The target is a DsrE family protein: MKQLIILVTTLNMENLVAITDIFDGARAASDDYHVEIILTGESGIIATLQAAENGLDVKLMYSIYESMRTAKSSGVKINICERSIEWCNLNNNKLIPEIDSIVSSQYIMERSTPDTYVVYL

The starting design is a 68-residue minibinder: GARLSAEDMGLIFKLVGKYQEIVRKKGEEVYYDPNMTAEEIKEMLRIIYKDADPEDQAAIEKLIASLN

A model of the two together, with the target as the first chain:
């Protein structure tokens, strides 16, 4: 089965449907592909409960987390790039359990094989 | 942006993943943005269609017909 990597750089926090659509789409694609979502850049902000502590809508975050869990139940892997942790200042924050691992830029480059499709968002 | 089912979104991710590099090498560019309108998504799909194999072309035709 082929690999699909979805690189997520930014998220529109004012449009919940767009954020949940990314995870729901990944879930749907997992019927045919081994799917991995990698949070990079600004998108890492959803990987910590600090978003709620900083005044973001709790219902929004619960909906996002639920869509992440649904995708993971279908085999989707959700990882975060170490640079995203630095960019979002998350080094001292506990990551949400929905995150499977922290990955490096080297990991992403090594996964760019002929058997792997990469989608940039 | 356009309202899409999970199945349609998954199909879009698969099509972009498979054809993005092929199209880019020919001087075109395709990407998906969650804020795109239905018409913007259709235009992206029409670019992919030019290089798609017959099975993917059929899937694209069905997807375009469903976007309104």

All structures and binding outcomes described here are computed predictions, not measurements.

## Trial 1: position 32

With the substitution of binder tyrosine 32 to phenylalanine, the interface is predicted to become much stronger. This loop residue only grazes target Tyr120 and Leu121 with either ring. Removing the hydroxyl may suit the nonpolar surface of target Leu121, but the contacts do not explain so large a gain. The variant becomes the working design.

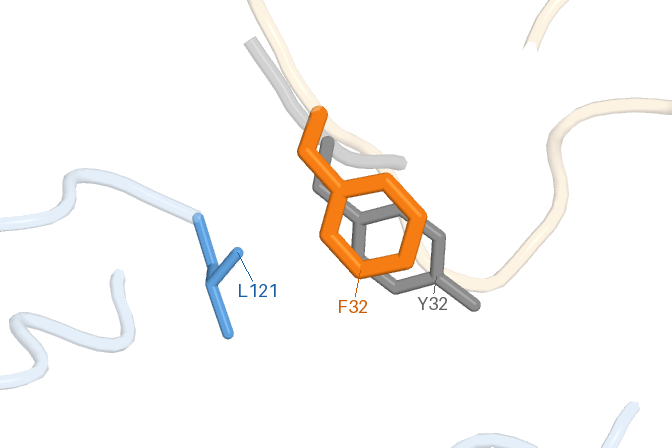
Tyrosine 32 to phenylalanine near target Leu121, with the old side chain gray, the new one orange and the target blue. The close-ups each come from a single predicted structure, whose polar contacts are dashed; the description keeps to bonds found in a majority of the models.

## Trial 2: position 9

The methionine 9 to isoleucine variant is predicted to associate about as readily as the working design. From the binder's first helix, both side chains rest against Asp21 and Gly25 of a target helix. The site appears to accept either a flexible or a branched hydrophobic residue. Methionine is retained.

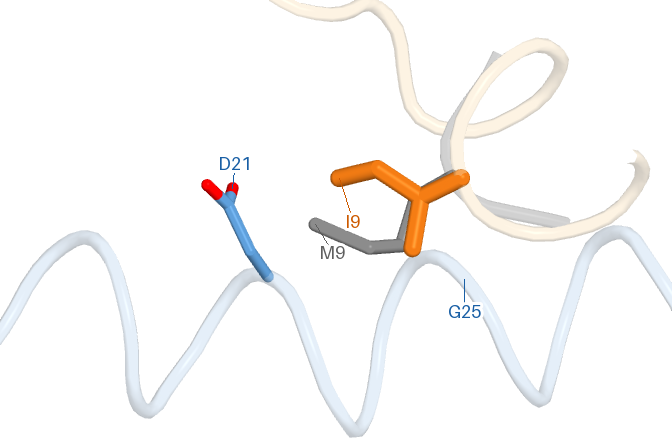
Methionine 9 to isoleucine, with target Asp21 and Gly25.

## Trial 3: position 18

After the substitution of lysine 18 to tyrosine, the modelled interface is plausibly less stable. This first-helix position still lies against target Tyr117, but elsewhere binder Phe13 loses contact with target Ala26. The ring gains no new partner and may shift how the helix sits, so lysine stays.

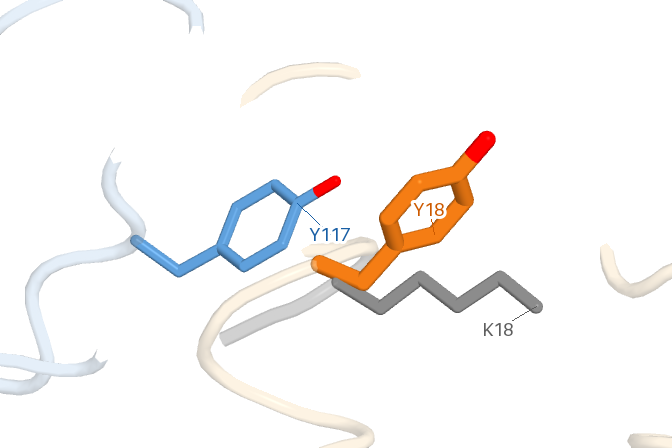
Lysine 18 to tyrosine, with target Tyr117.

## Trial 4: position 17

Changing glycine 17 to glutamate is predicted to make the interface much weaker. The glycine, in the first helix, lightly touches Tyr117 and Val119 on a target strand, whereas the variant cannot be placed reliably on the target. There is probably little room here for a long, charged side chain.

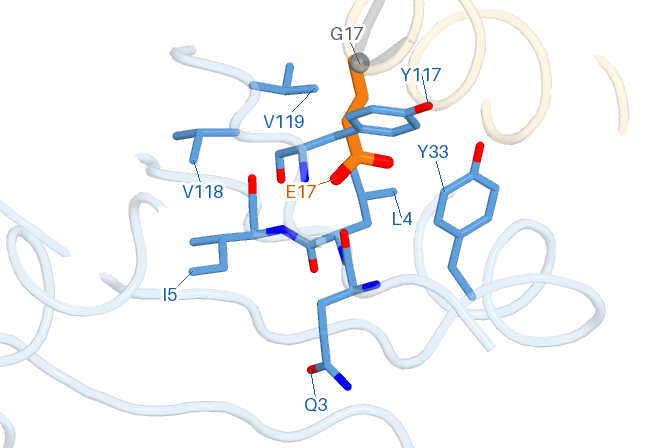
Glycine 17 to glutamate, overlaid on the earlier pose near target Leu4, Tyr33, Tyr117 and Val119.

## Trial 5: position 17

The glycine 17 to lysine variant is expected to associate far less readily than the working design. Glycine's close approach to target Tyr117 and Val119 again gives way to an uncertain binding arrangement. Because opposite charges fare alike, size or the cost of burying a charge is a likelier cause than its sign. Glycine is kept.

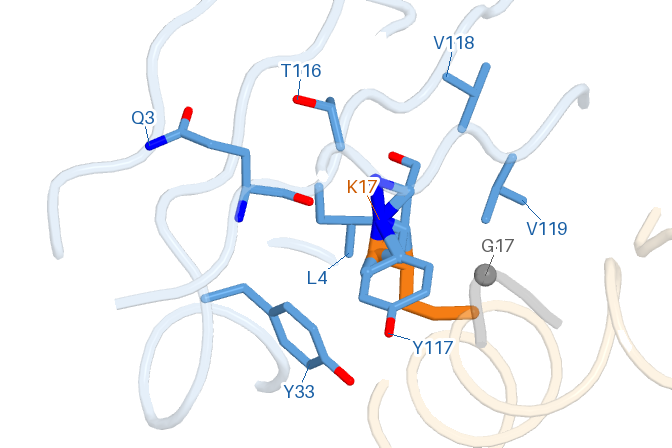
Glycine 17 to lysine, with target Leu4, Tyr33, Tyr117 and Val119.

## Trial 6: position 4

The computed interface after changing leucine 4 to phenylalanine is plausibly as stable as before. Either loop residue merely brushes target Asp21, so the larger ring seems to find little extra surface. Binder Phe13 again loses contact with target Ala26, suggesting that this loss alone does not explain trial 3. Leucine remains.

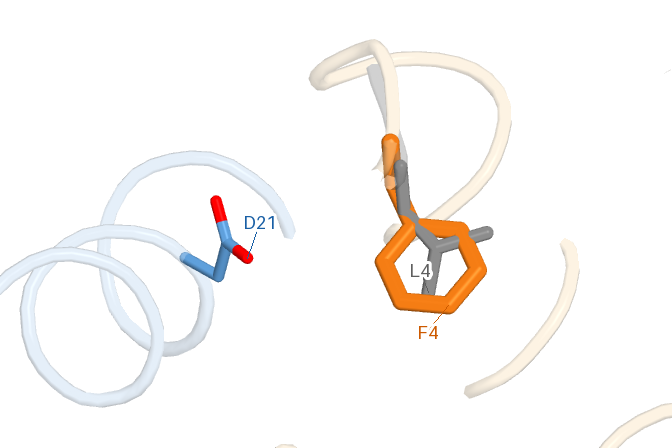
Leucine 4 to phenylalanine, with target Asp21.

## Trial 7: position 6

Under the substitution of alanine 6 to leucine, the interface is expected to become much weaker. Alanine sits against target Asp24 from the first helix, while the leucine variant has no dependable placement. A methyl group probably fits between the binder and target helices where a bulkier group cannot, and alanine is retained.

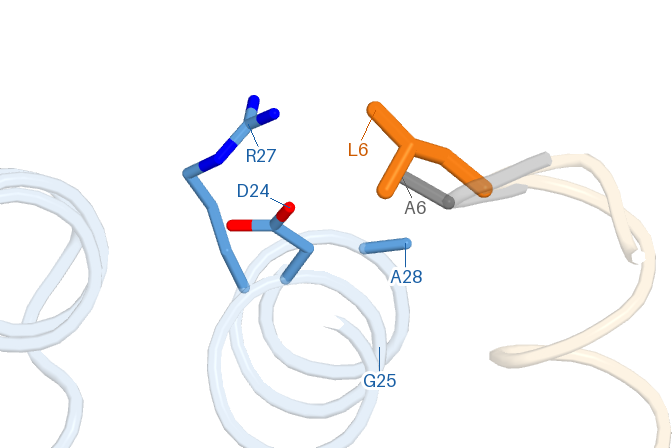
Alanine 6 to leucine, with target Asp24, Gly25, Arg27 and Ala28.

## Trial 8: position 16

The valine 16 to methionine variant is predicted to associate far less readily than the working design. Both residues reach target Val119 from the first helix, so the contacts do not account for the drop. Compact valine may match the strand's surface better than a longer, more flexible chain, and it is kept.

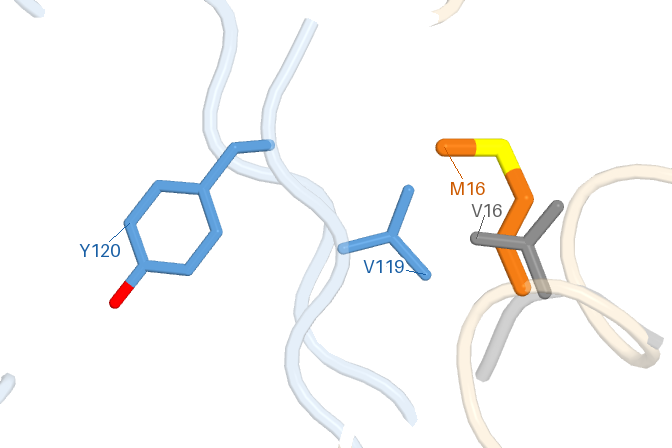
Valine 16 to methionine, with target Val119 and Tyr120.

## Trial 9: position 20

After changing glutamine 20 to methionine, the modelled interface is about as stable as before. Glutamine, in the first helix, skims target Val118 and Tyr120, whereas methionine settles against Tyr120. Methionine often pairs well with aromatic rings, but the closer contact brings no evident benefit and is not carried forward.

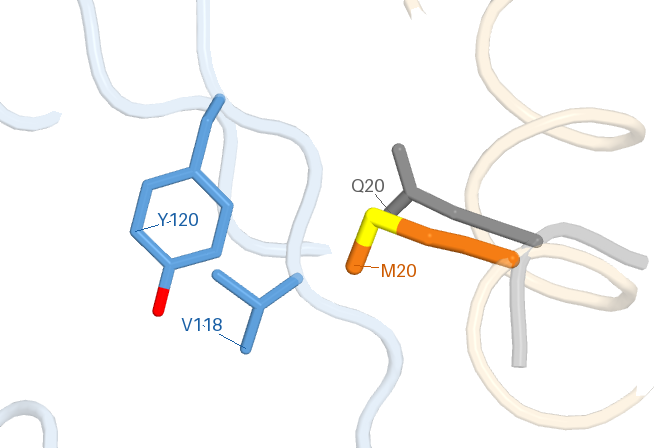
Glutamine 20 to methionine, with target Val118 and Tyr120.

## Trial 10: position 9

With the substitution of methionine 9 to glutamine, the predicted interface becomes much weaker. Glutamine meets the same target residues, Asp21 and Gly25, and is similar in length. Since isoleucine is tolerated here, the likely cost is a polar amide that gives up water without gaining a hydrogen bond to the target. Methionine stays.

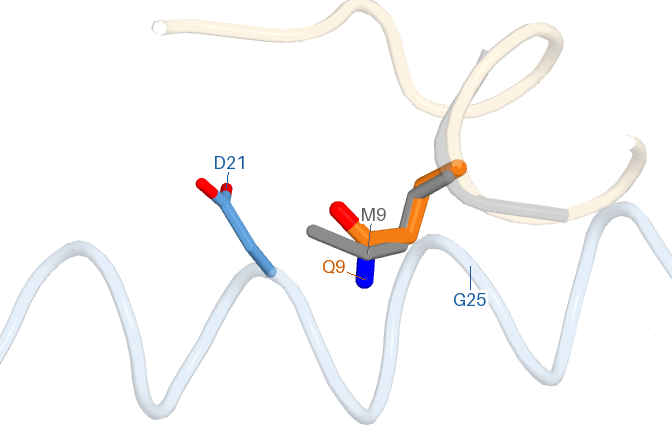
Methionine 9 to glutamine, with target Asp21 and Gly25.

## Trial 11: position 13

The phenylalanine 13 to methionine variant is expected to associate less readily than the working design. From the first helix, phenylalanine nestles among target Ile6, Ile22, Gly25, Ala26 and Leu121, between helix and strands. Methionine loses target Ala26 and Leu121, probably because it fills this hydrophobic pocket less completely. Binder Phe32 closes on target Leu121 without making up the difference, and the substitution is dropped.

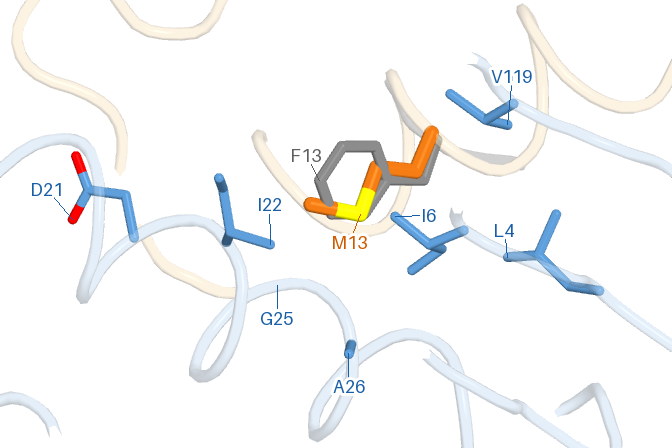
Phenylalanine 13 to methionine, with target Ile6, Ile22, Gly25 and Ala26.

## Trial 12: position 7

The computed interface after changing glutamate 7 to threonine is plausibly less stable. Glutamate, in the first helix, grazes target Arg27 and Ala28, while threonine reaches only Ala28. Losing a loose attraction to the positive arginine may outweigh the new packing of binder Asn35 against target Asn15. Glutamate is retained.

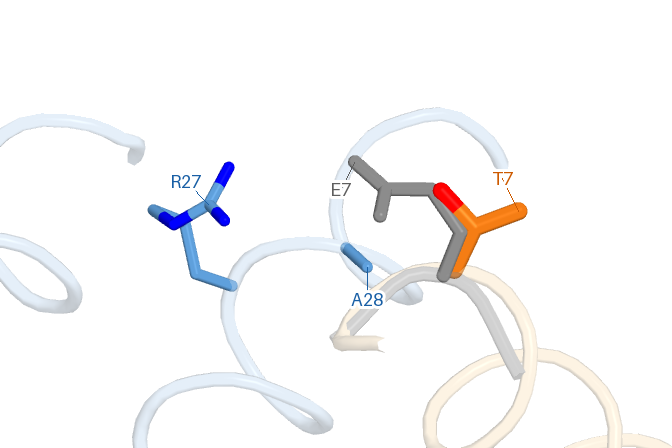
Glutamate 7 to threonine, with target Arg27 and Ala28.

## Trial 13: position 13

Changing phenylalanine 13 to histidine is predicted to make the interface much weaker. Phenylalanine occupies the pocket lined by target Ile6, Ile22 and Leu121, but with histidine no reliable complex emerges. This smaller, polar ring fares worse than methionine, suggesting that hydrophobicity matters more here than aromaticity alone. Phenylalanine stays.

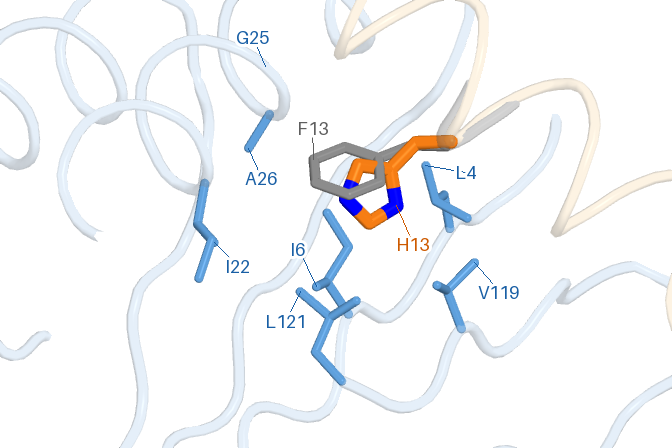
Phenylalanine 13 to histidine, overlaid on the earlier pose near target Ile6, Ile22 and Leu121.

## Trial 14: position 10

The glycine 10 to leucine variant is predicted to associate far less readily than the working design. This first-helix glycine lightly contacts target Gly25, Ala28 and Ala29, and with leucine the binder's position becomes uncertain. The lack of a side chain probably lets the two helices approach closely, so the sparse contact need not indicate empty space.

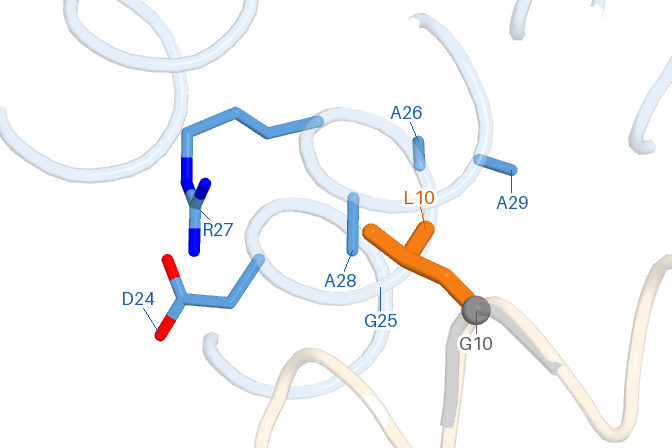
Glycine 10 to leucine, overlaid on the earlier pose near target Gly25, Ala28 and Ala29.

## Trial 15: position 35

After the substitution of asparagine 35 to glutamate, the modelled interface is plausibly more stable. From a binder loop, asparagine hydrogen-bonds to target loop residues Asn12 and Asn15 and lies against Asn12. Glutamate keeps both interactions with target Asn12 but loses the bond to Asn15. Its carboxylate may be a better hydrogen-bond acceptor, although the contacts alone do not explain the gain. Glu35 joins Phe32 in the working design.

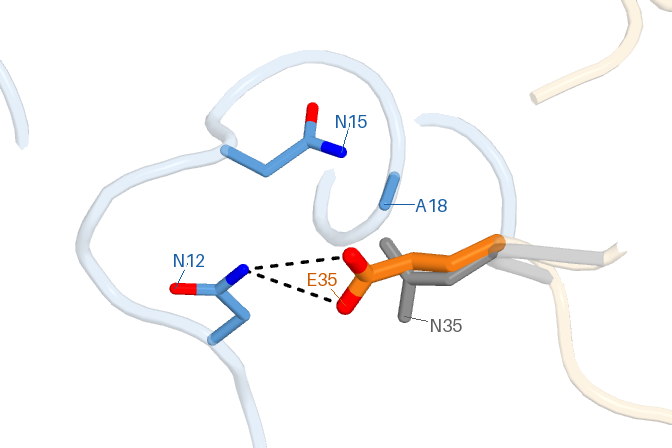
Asparagine 35 to glutamate, with target Asn12, Asn15 and Ala18.

## Trial 16: position 3

Under the substitution of arginine 3 to histidine, the interface is expected to become neither stronger nor weaker. The loop arginine just reaches target Val17, and histidine makes no persistent target contact. That marginal contact apparently contributes little, and arginine remains.

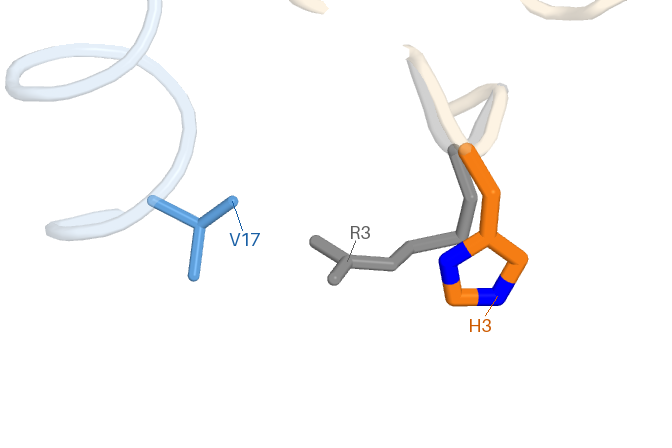
Arginine 3 to histidine, with target Val17.

## Trial 17: position 14

The lysine 14 to aspartate variant is expected to associate far less readily than the working design. Lysine extends from the first helix along target Ala29 and Tyr33 and forms a salt bridge with target Asp32. The variant has no well-defined bound position. Aspartate probably replaces attraction with repulsion and is too short to supply the same packing, so lysine is kept.

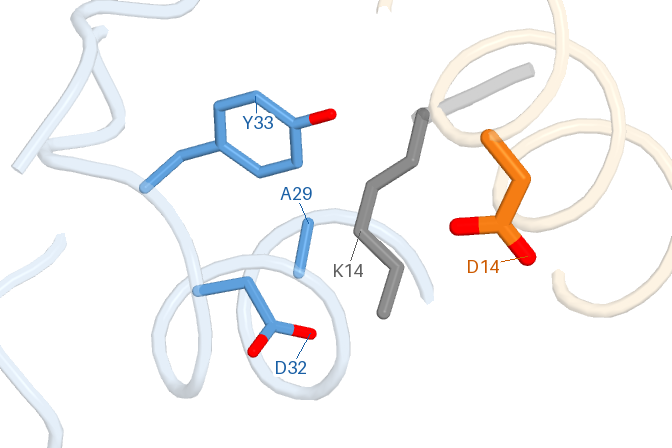
Lysine 14 to aspartate, with target Ala29, Asp32 and Tyr33.

## Trial 18: position 10

The computed interface after changing glycine 10 to tryptophan is plausibly far less stable. Where glycine lies close to target Gly25, Ala28 and Ala29, tryptophan yields no trustworthy complex. Together with the leucine result, this points to a lack of room between the helices. Glycine is retained.

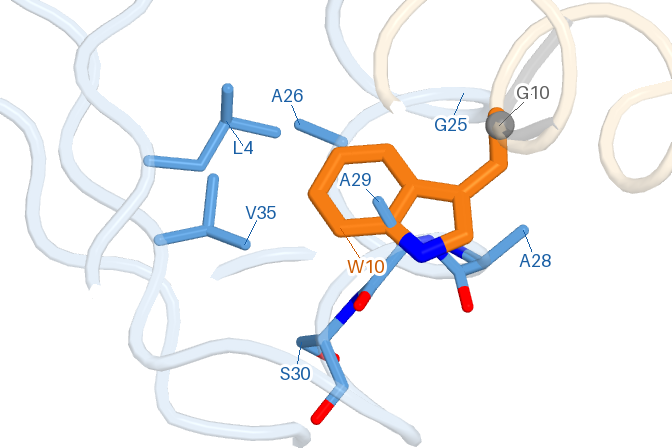
Glycine 10 to tryptophan, overlaid on the earlier pose near target Gly25, Ala28 and Ala29.

## Trial 19: position 1

With the substitution of glycine 1 to glutamine, the interface is predicted to become stronger. Glycine at the binder's amino terminus has no lasting target contact, whereas glutamine hydrogen-bonds to target Asn15. Its amide may help tether this end of the chain to the target loop. The substitution enters the working design.

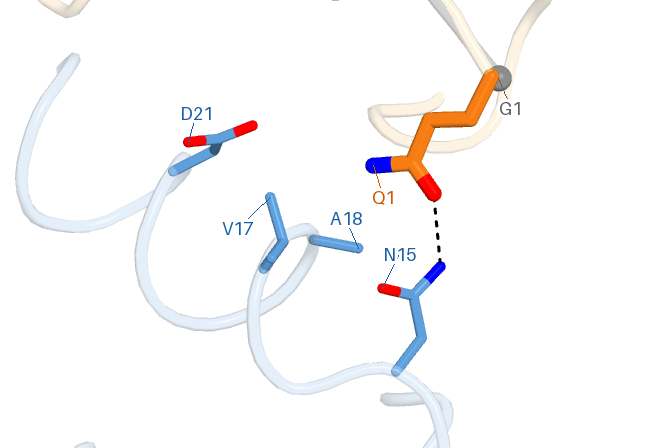
Glycine 1 to glutamine, with target Asn15, Val17, Ala18 and Asp21.

## Final design

The best design overall combines tyrosine 32 to phenylalanine, asparagine 35 to glutamate and glycine 1 to glutamine. It is predicted to bind far better than the starting design, and its interface is modelled with confidence. In this complex, binder Glu35 hydrogen-bonds to and rests against both target Asn12 and Asn15, while binder Pro34 lies against target Ala18 and Ile22.

Final sequence: QARLSAEDMGLIFKLVGKYQEIVRKKGEEVYFDPEMTAEEIKEMLRIIYKDADPEDQAAIEKLIASLN

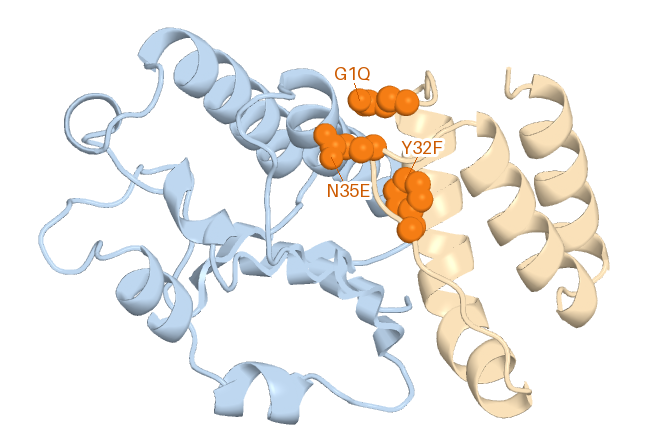
The whole final complex, with the target pale blue, the binder pale orange and side chains that differ from the start as orange spheres.

## What the predictions favor

The predictions favor a binder whose first helix carries the interface through close hydrophobic packing. Binder position 13 prefers phenylalanine for the pocket around target Ile6, Ile22 and Leu121, with methionine poorer and histidine much poorer. Position 9 takes methionine or isoleucine but not polar glutamine, and position 16 prefers compact valine to methionine. Small binder residues appear just as important: alanine at 6 and glycine at 10 and 17, where every larger replacement tried is strongly disfavored.

Around this core, the predictions favor binder Lys14 paired with target Asp32, binder Glu7 near target Arg27, and lysine over tyrosine at binder position 18. In the binder's loops, they favor phenylalanine over tyrosine at 32, with hydrogen-bonding glutamate at 35 and glutamine at 1 facing the target loop that holds Asn12 and Asn15. The changes to avoid are added bulk where the helix lies close to the target, polar groups at the hydrophobic positions, and an acidic residue opposite target Asp32.